Side-chain changes in a nanobody modeled against a DUF91 protein

The target was a DUF91 domain-containing protein from Campylobacter.

Target sequence: MNRLLKIDKLIKQRTDKIITCSELNKELVFECNGILFTLIKVDDKTNILLNNQDIRCDYIITSNNTNEIALFIELKGSDISHAFRQIQTMKDRFSKEYLKVYGAIIYSGSPFRTIIQNSIQKAKKSGFKNVFVNRSSLVLKYIKNEIKK

Starting nanobody (the binder), numbered sequentially along the chain: QVQLQESGGGLVQAGGSLRLSCAASGRTFRSYMMGWFRQAPGKEREFVATVTHIGSYRVYADFVKGRFTLSRDNAKNMVYLQMNSLKPEDTAVYYCGANSWLGSYNKAEDYDYWGQGTQVTVSS

Folding the sequences together gives this model.
Amino acid sequence: MNRLLKIDKLIKQRTDKIITCSELNKELVFECNGILFTLIKVDDKTNILLNNQDIRCDYIITSNNTNEIALFIELKGSDISHAFRQIQTMKDRFSKEYLKVYGAIIYSGSPFRTIIQNSIQKAKKSGFKNVFVNRSSLVLKYIKNEIKK
Amino acid sequence: QVQLQESGGGLVQAGGSLRLSCAASGRTFRSYMMGWFRQAPGKEREFVATVTHIGSYRVYADFVKGRFTLSRDNAKNMVYLQMNSLKPEDTAVYYCGANSWLGSYNKAEDYDYWGQGTQVTVSS
Repeated sequence: MNRLLKIDKLIKQRTDKIITCSELNKELVFECNGILFTLIKVDDKTNILLNNQDIRCDYIITSNNTNEIALFIELKGSDISHAFRQIQTMKDRFSKEYLKVYGAIIYSGSPFRTIIQNSIQKAKKSGFKNVFVNRSSLVLKYIKNEIKK
Repeated sequence: QVQLQESGGGLVQAGGSLRLSCAASGRTFRSYMMGWFRQAPGKEREFVATVTHIGSYRVYADFVKGRFTLSRDNAKNMVYLQMNSLKPEDTAVYYCGANSWLGSYNKAEDYDYWGQGTQVTVSS
């Protein structure tokens, strides 16, 4: 069992149905497709996993009891470059415990598409299986041992 | 905190339609998943449908089978349940509920706020 699953105070949900994360006008929905997943809120005031000054993403969805899949989630405003740094930092700290690591960034505003595309490719070269980026909302699914749009 | 008020229930013949409304008051309507549940006499409150915070995703109970359509209007703080092809087994008190993002969409205990309910009676 990885470090993230050992801290019950950070676990907000465990389900095989759907998981939702939202901030104001942004949301992510994750269809678990009958596999048990755990939602961890990293930006919790009671978070003992990270120091207050550490760069971090908002949420993590991880497969339960297998340490196979992690999805690092940032619900970010218009600063896409910062959002990519947030999920990259989380991956660098925790990826040793997972076989497949994914990112998801939900943004507002109108960043240039080439910046997004280049950042996704850079993240894949650094070891993300995929990074999903979308404006306002995103639906992801667990299918055949992978996370897909 | 949010306060919820259902309307639009009534008596209708089998095969008919009703549109239920849920008016929400409070500052943070957009912070909630909004769901409909129903309760027949002697039964537990049963999940009908839910819609996510900004309306991008909807889940329906299997018994709905395309007969009901859920929508929300965040500008007006309204949730609507359009019910078509109604059957006598749809007879129940229908409740609008608000769930503060915990992701358990089909369990009544995970909804923090409820309306008073509106009666739907479908005659054969």

All structures and effects on binding described here came from computation, not experiment.

Introducing G55H and Y57F together into the binder's CDR2 decreased its predicted affinity for the target. G55 had only grazed target E27, whereas Y57 had rested against target I18, V29, E31 and V139 and hydrogen-bonded to E31. Phenylalanine lacks the hydroxyl for that bond, and histidine may strain a loop built around glycine. The mutant could not be placed reliably, and the two effects could not be separated.

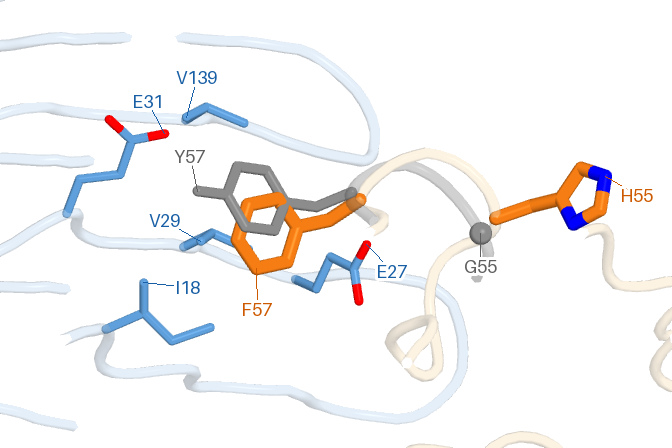
Y57F and G55H overlaid on the parent pose near target I18, E27, V29, E31 and V139, with old side chains gray, new ones orange and target residues blue. The close-ups each come from a single predicted structure, whose polar contacts are dashed; the text follows the consensus of the predictions, so the two can differ.

When S56A was modeled in CDR2, the complex was destabilized. Binder S56 had hydrogen-bonded to target E27 through both backbone and side chain. The mutant's position on the target was uncertain, but a hydroxyl suits a carboxylate, and its removal was a plausible cause.

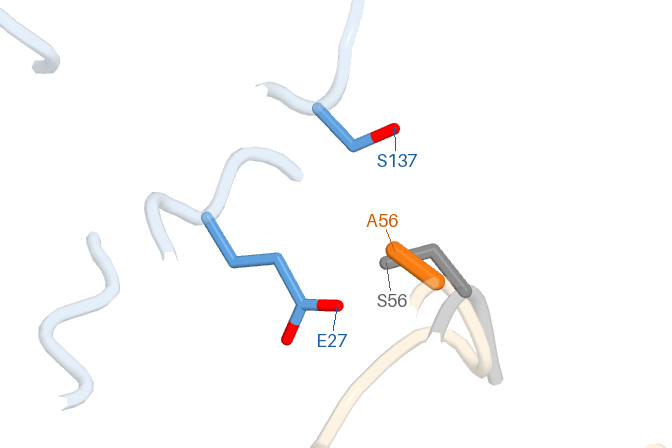
S56A beside target E27 and S137.

For the binder carrying Y57E, predicted association was disfavored relative to the parent sequence, and no dependable pose emerged. The change replaced an aromatic ring with a negative charge beside target E31 and the nonpolar I18, V29 and V139. Lost packing and charge repulsion probably both contributed.

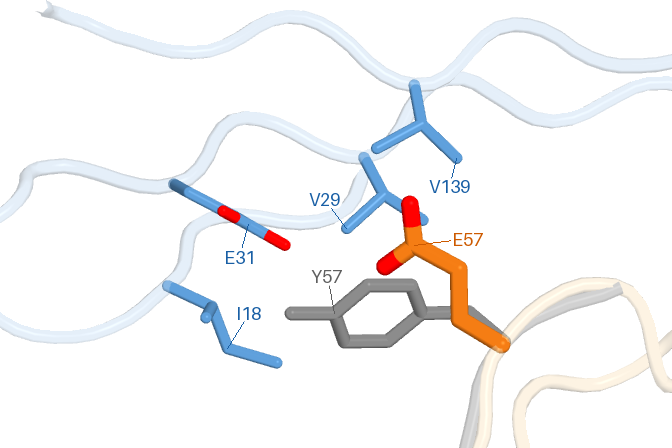
Y57E overlaid on the parent pose near target I18, V29, E31 and V139.

Introducing R30E into CDR1 left the predicted affinity about the same. Binder R30 had hydrogen-bonded to target N25, and tolerance of a charge reversal suggested that this bond mattered little, although the mutant's binding geometry was unresolved. The starting sequence remained the parent.

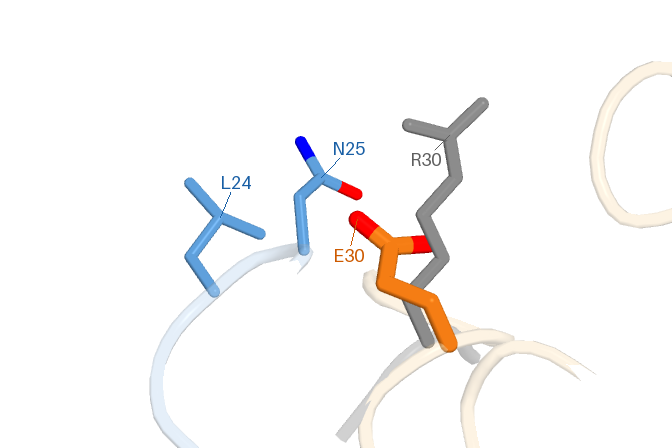
R30E beside target L24 and N25.

When H53R in CDR2 and S104N in CDR3 were modeled together, the complex was stabilized. Binder H53 had leaned on target S22, with a backbone hydrogen bond to E27; the arginine hydrogen-bonded to S22. Binder S104 had only brushed target Q13, whereas the asparagine hydrogen-bonded to T15. Either longer polar side chain could have helped by reaching a new partner, and both were carried into the new parent sequence.

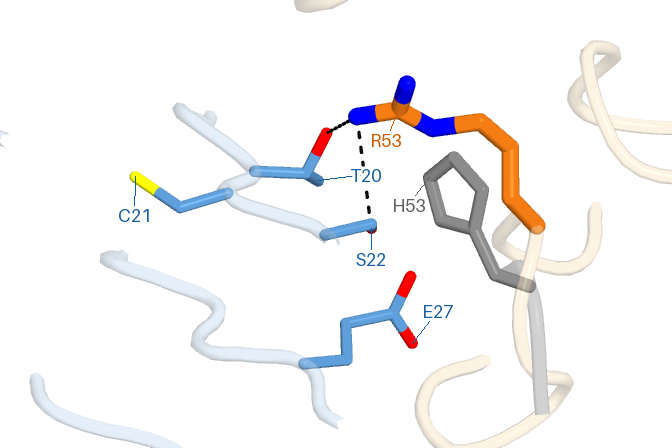
H53R among target T20, C21, S22 and E27.

For the binder carrying I54F in CDR2, computed association was less favorable than for the parent sequence. The isoleucine had lain against target N25 and E27. The phenylalanine kept these contacts and the backbone hydrogen bond to E27, and also reached S22, L24 and K26. The wider contact did not explain the loss, though a rigid ring may have fitted this largely polar surface poorly.

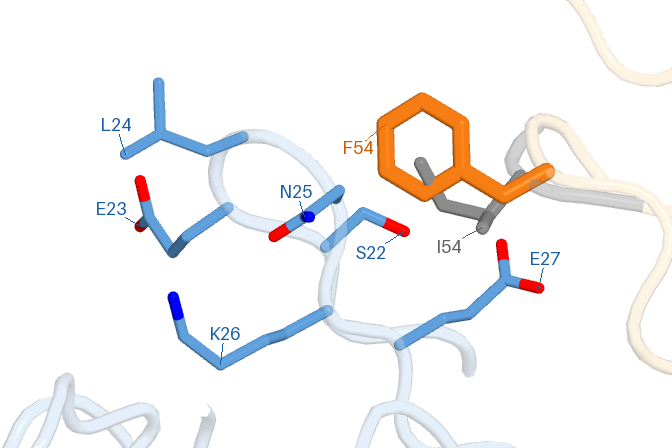
I54F beside the target segment from S22 to E27.

Introducing S56A, now in the parent sequence containing R53 and N104, decreased the predicted affinity. The alanine still touched target E27 and kept its backbone hydrogen bond, but the side-chain bond was gone. The same result in two backgrounds supported the inference that the serine hydroxyl helped to satisfy this carboxylate.

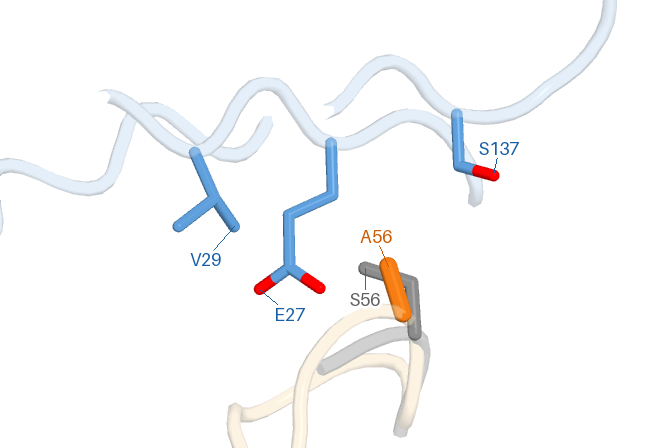
S56A near target E27, V29 and S137.

When I54P was modeled, the complex was strongly destabilized, and the binder had no well-defined placement. The backbone of I54 had hydrogen-bonded to target E27. Proline has no amide hydrogen to donate and restricts backbone rotation, so it may have removed that bond and distorted the surrounding CDR2 loop.

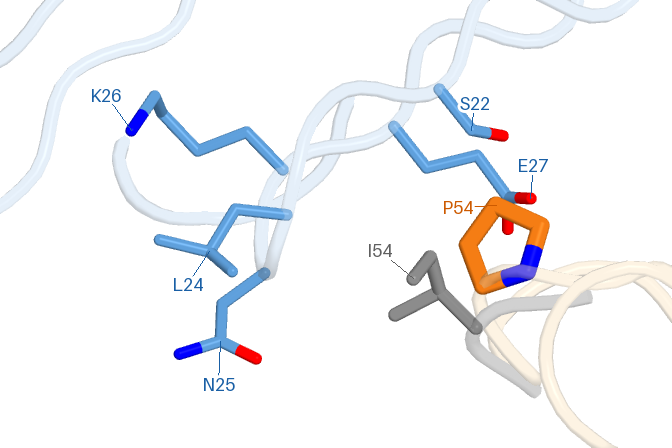
I54P overlaid on the parent pose near target S22, L24, N25, K26 and E27.

For the binder carrying Y105L in CDR3, predicted association was strongly disfavored relative to the parent sequence. The tyrosine had lain against target K17 and I18, where a flat ring can cover the aliphatic parts of both side chains. Nonpolar character alone was apparently insufficient, though the mutant's pose was too uncertain to show why.

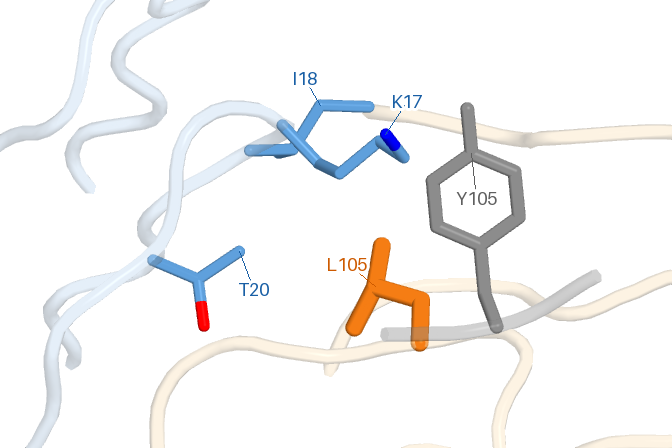
Y105L beside target K17, I18 and T20.

Introducing G103T into CDR3 increased the predicted affinity. The glycine had made only glancing contact with target Q13, T15, K17 and I18. The threonine hydrogen-bonded to Q13 through backbone and side chain and nestled against Q13, T15 and I19, suggesting that its methyl and hydroxyl filled a small, partly polar space. Elsewhere, binder M33 gained contact with target T20 and binder T52 with target E27, while binder R53 traded its hydrogen bond to target S22 for packing. This mutant became the parent sequence.

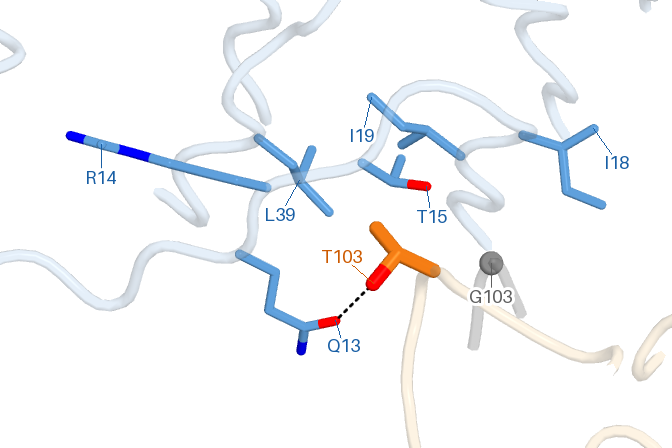
G103T among target Q13, R14, T15, I18, I19 and L39.

When M33F was modeled in CDR1, the complex was greatly destabilized. Both side chains touched target T20, but with phenylalanine, binder R53 lost a hydrogen bond to T20 and its contact with target S22, and binder T103 lost its backbone bond to target Q13. A rigid ring in place of flexible methionine probably disturbed the neighboring loops.

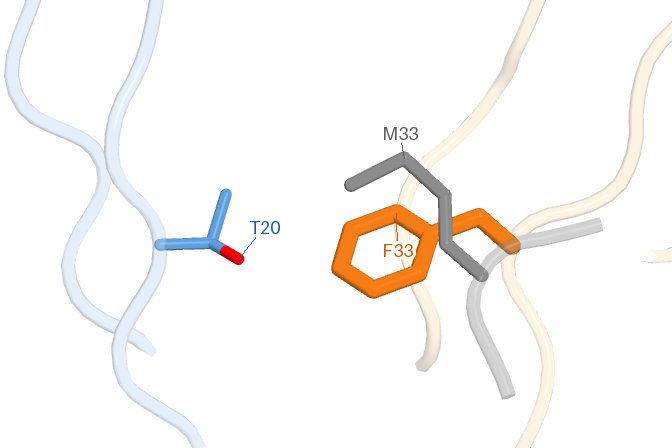
M33F beside target T20.

For the binder carrying Y105S, modeled association was weaker than for the parent sequence. Serine scarcely reached target I18 and no longer covered K17. Binder M33 also lost contact with target T20, and binder N106 with target K17. Together with Y105L, this pointed to a need for the broad ring, although the contacts did not explain why leucine, in an earlier parent, had cost more.

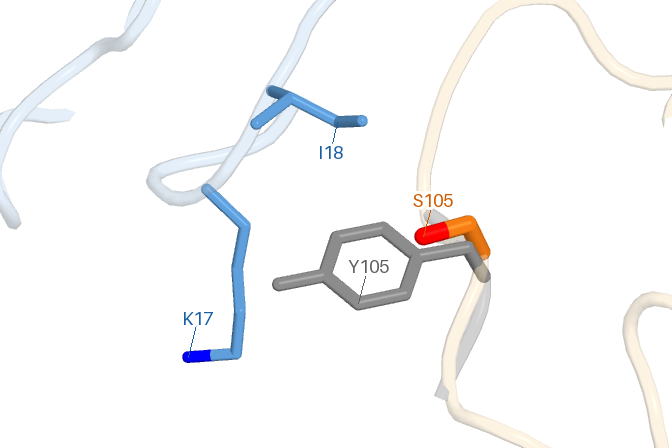
Y105S beside target K17 and I18.

Introducing T52V and Y57L into CDR2 greatly decreased the predicted affinity, and the mutant could not be positioned with confidence. Valine resembles threonine in shape but cannot make the hydrogen bond from binder T52 to target E27. Leucine likewise lacks the hydroxyl that joined binder Y57 to target E31, as well as the ring. Either change could have left a carboxylate poorly satisfied.

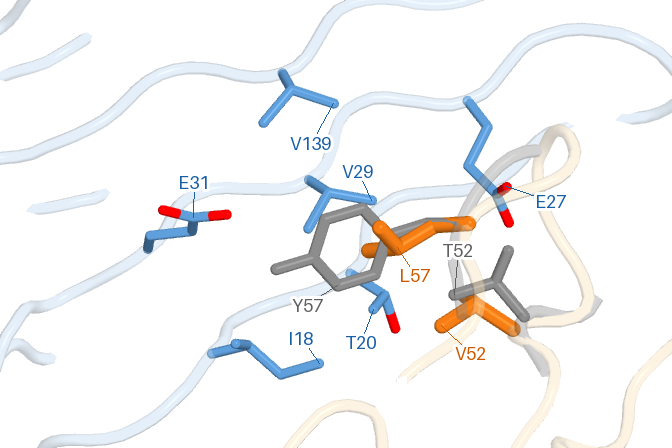
Y57L and T52V overlaid on the parent pose near target I18, T20, E27, V29, E31 and V139.

When N104R was modeled, the complex was stabilized. The asparagine had hydrogen-bonded to target T15, yet the arginine made no persistent contact with the target. Binder T103 gained contact with target L39, and binder N106 lost contact with target K17. These shifts did not clearly account for the gain, which may have reflected an adjustment of CDR3. R104 was kept in the new parent sequence.

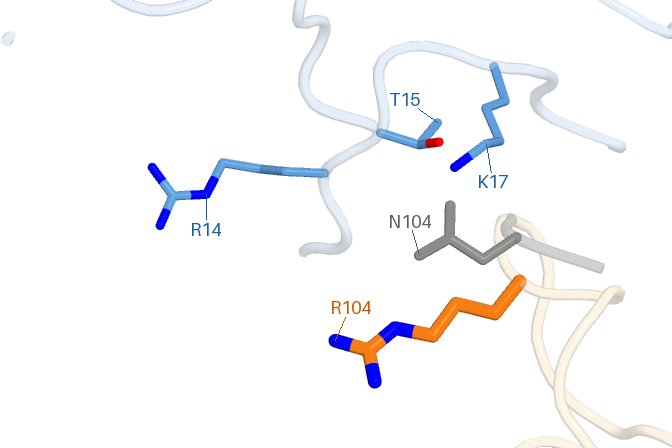
N104R near target R14, T15 and K17.

For the binder carrying R53N and Y57A, predicted association was much less favorable than for the parent sequence. The asparagine retained contact with target S22 and the backbone bond to E27, but lacked the arginine's hydrogen bond to T20. The alanine touched only target V29, giving up I18, V139 and the bond to E31. New contacts from binder T52 to target V29 and binder S56 to target E27 evidently did not compensate. Both shortened side chains may have contributed.

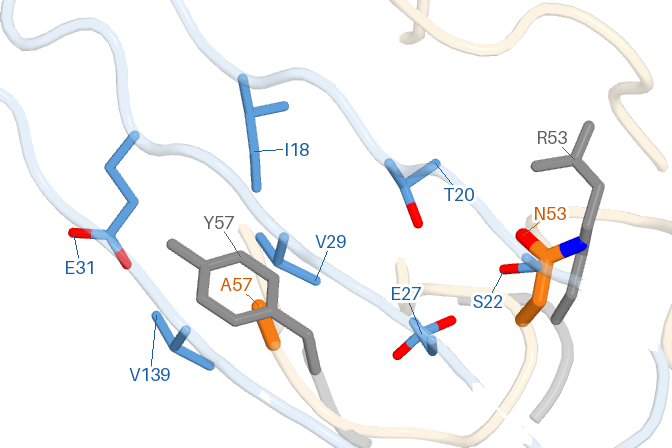
Y57A and R53N near target I18, T20, S22, E27, V29, E31 and V139.

Introducing T103H sharply decreased the predicted affinity. The histidine touched target I11 and I19 but lost the threonine's hydrogen bonds to Q13 and its contacts with T15 and L39. Binder R104 came against the like-charged target R14, and binder M33, R53 and W101 lost contact with target T20, S22 and Q13, respectively. The site that favored threonine over glycine seemed too small for a ring.

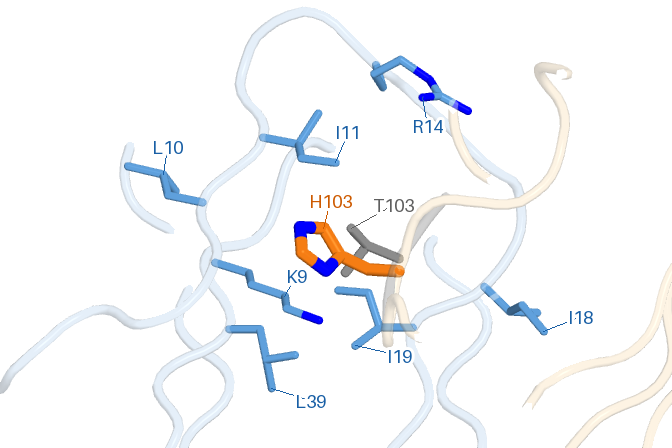
T103H near target I11, R14, I18, I19 and L39.

When M33L and R104S were modeled together, the complex was strongly destabilized. The leucine only skimmed target T20, where methionine had sat closely, and neither residue at binder position 104 held a lasting target contact. Binder T103 even gained a backbone hydrogen bond to target T15. A poorer fit at position 33 would agree with M33F, but the contacts did not explain so large a loss, and R104S may have shared in it.

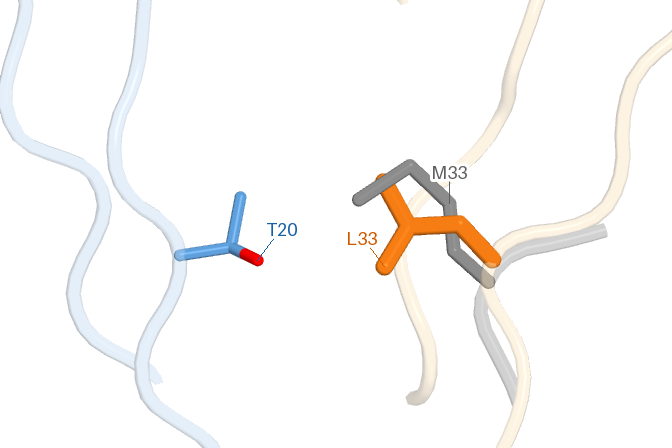
M33L beside target T20.

For the binder carrying W101S and L102N in CDR3, predicted association was favored over the parent sequence. The tryptophan had rested on target Q13, whereas the serine only grazed Q13 and T20. The asparagine kept the leucine's backbone bonds to target Q13 and T20 and its contact with L39, and added side-chain hydrogen bonds to Q13 and the T20 backbone. Binder T103 lost its backbone bond to Q13 and its contacts with I19 and L39. An amide can satisfy an exposed strand edge as leucine cannot, but neither change was tested alone. Both were retained.

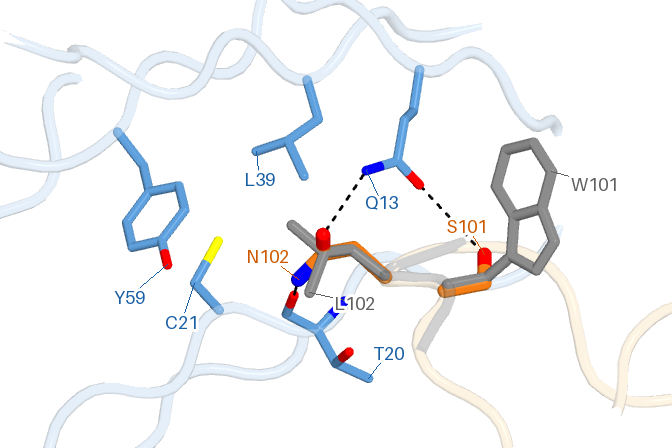
L102N and W101S near target Q13, T20, C21, L39 and Y59.

This mutant was the best design overall. It differed from the start by H53R, W101S, L102N, G103T and S104R, and was predicted to bind far better, through a confidently modeled interface.

Final nanobody sequence: QVQLQESGGGLVQAGGSLRLSCAASGRTFRSYMMGWFRQAPGKEREFVATVTRIGSYRVYADFVKGRFTLSRDNAKNMVYLQMNSLKPEDTAVYYCGANSSNTRYNKAEDYDYWGQGTQVTVSS

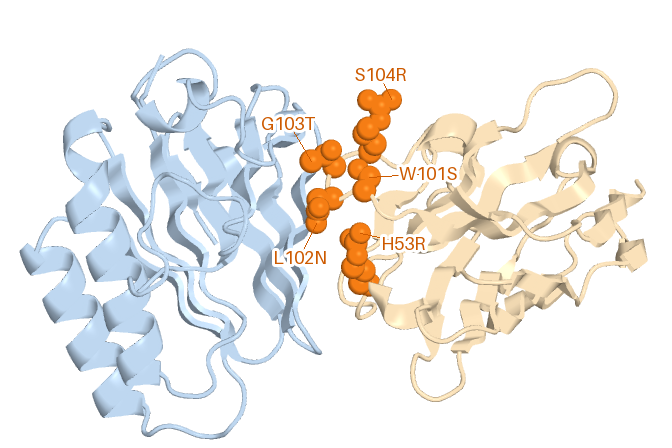
The final complex, with the target pale blue, the binder pale orange and side chains that differ from the start as orange spheres.

The predictions favored a binder that met the target's strands with two loops. In CDR2, they favored hydrogen-bond donors around target E27: the hydroxyls of binder T52 and S56, and the backbone at positions 53 and 54, with isoleucine preferred at 54. Binder R53 offered the length to reach target T20, and binder Y57 combined a ring for target I18, V29 and V139 with a hydroxyl for E31. The evidence for T52 and R53 came only from contacts and paired changes.

In CDR3, the predictions favored compact polar side chains at binder positions 102 and 103, asparagine and threonine, against target Q13, T15 and T20, and tyrosine at 105 over target K17 and I18. The best design also had a small serine at 101, methionine at 33 and arginine at 104, the last favored for reasons that remained unclear. The changes to avoid, by these predictions, were removing hydroxyls near the target's glutamates, placing an acid at binder position 57 or proline at 54, shrinking Y105, and putting bulky rings at 33, 54 or 103.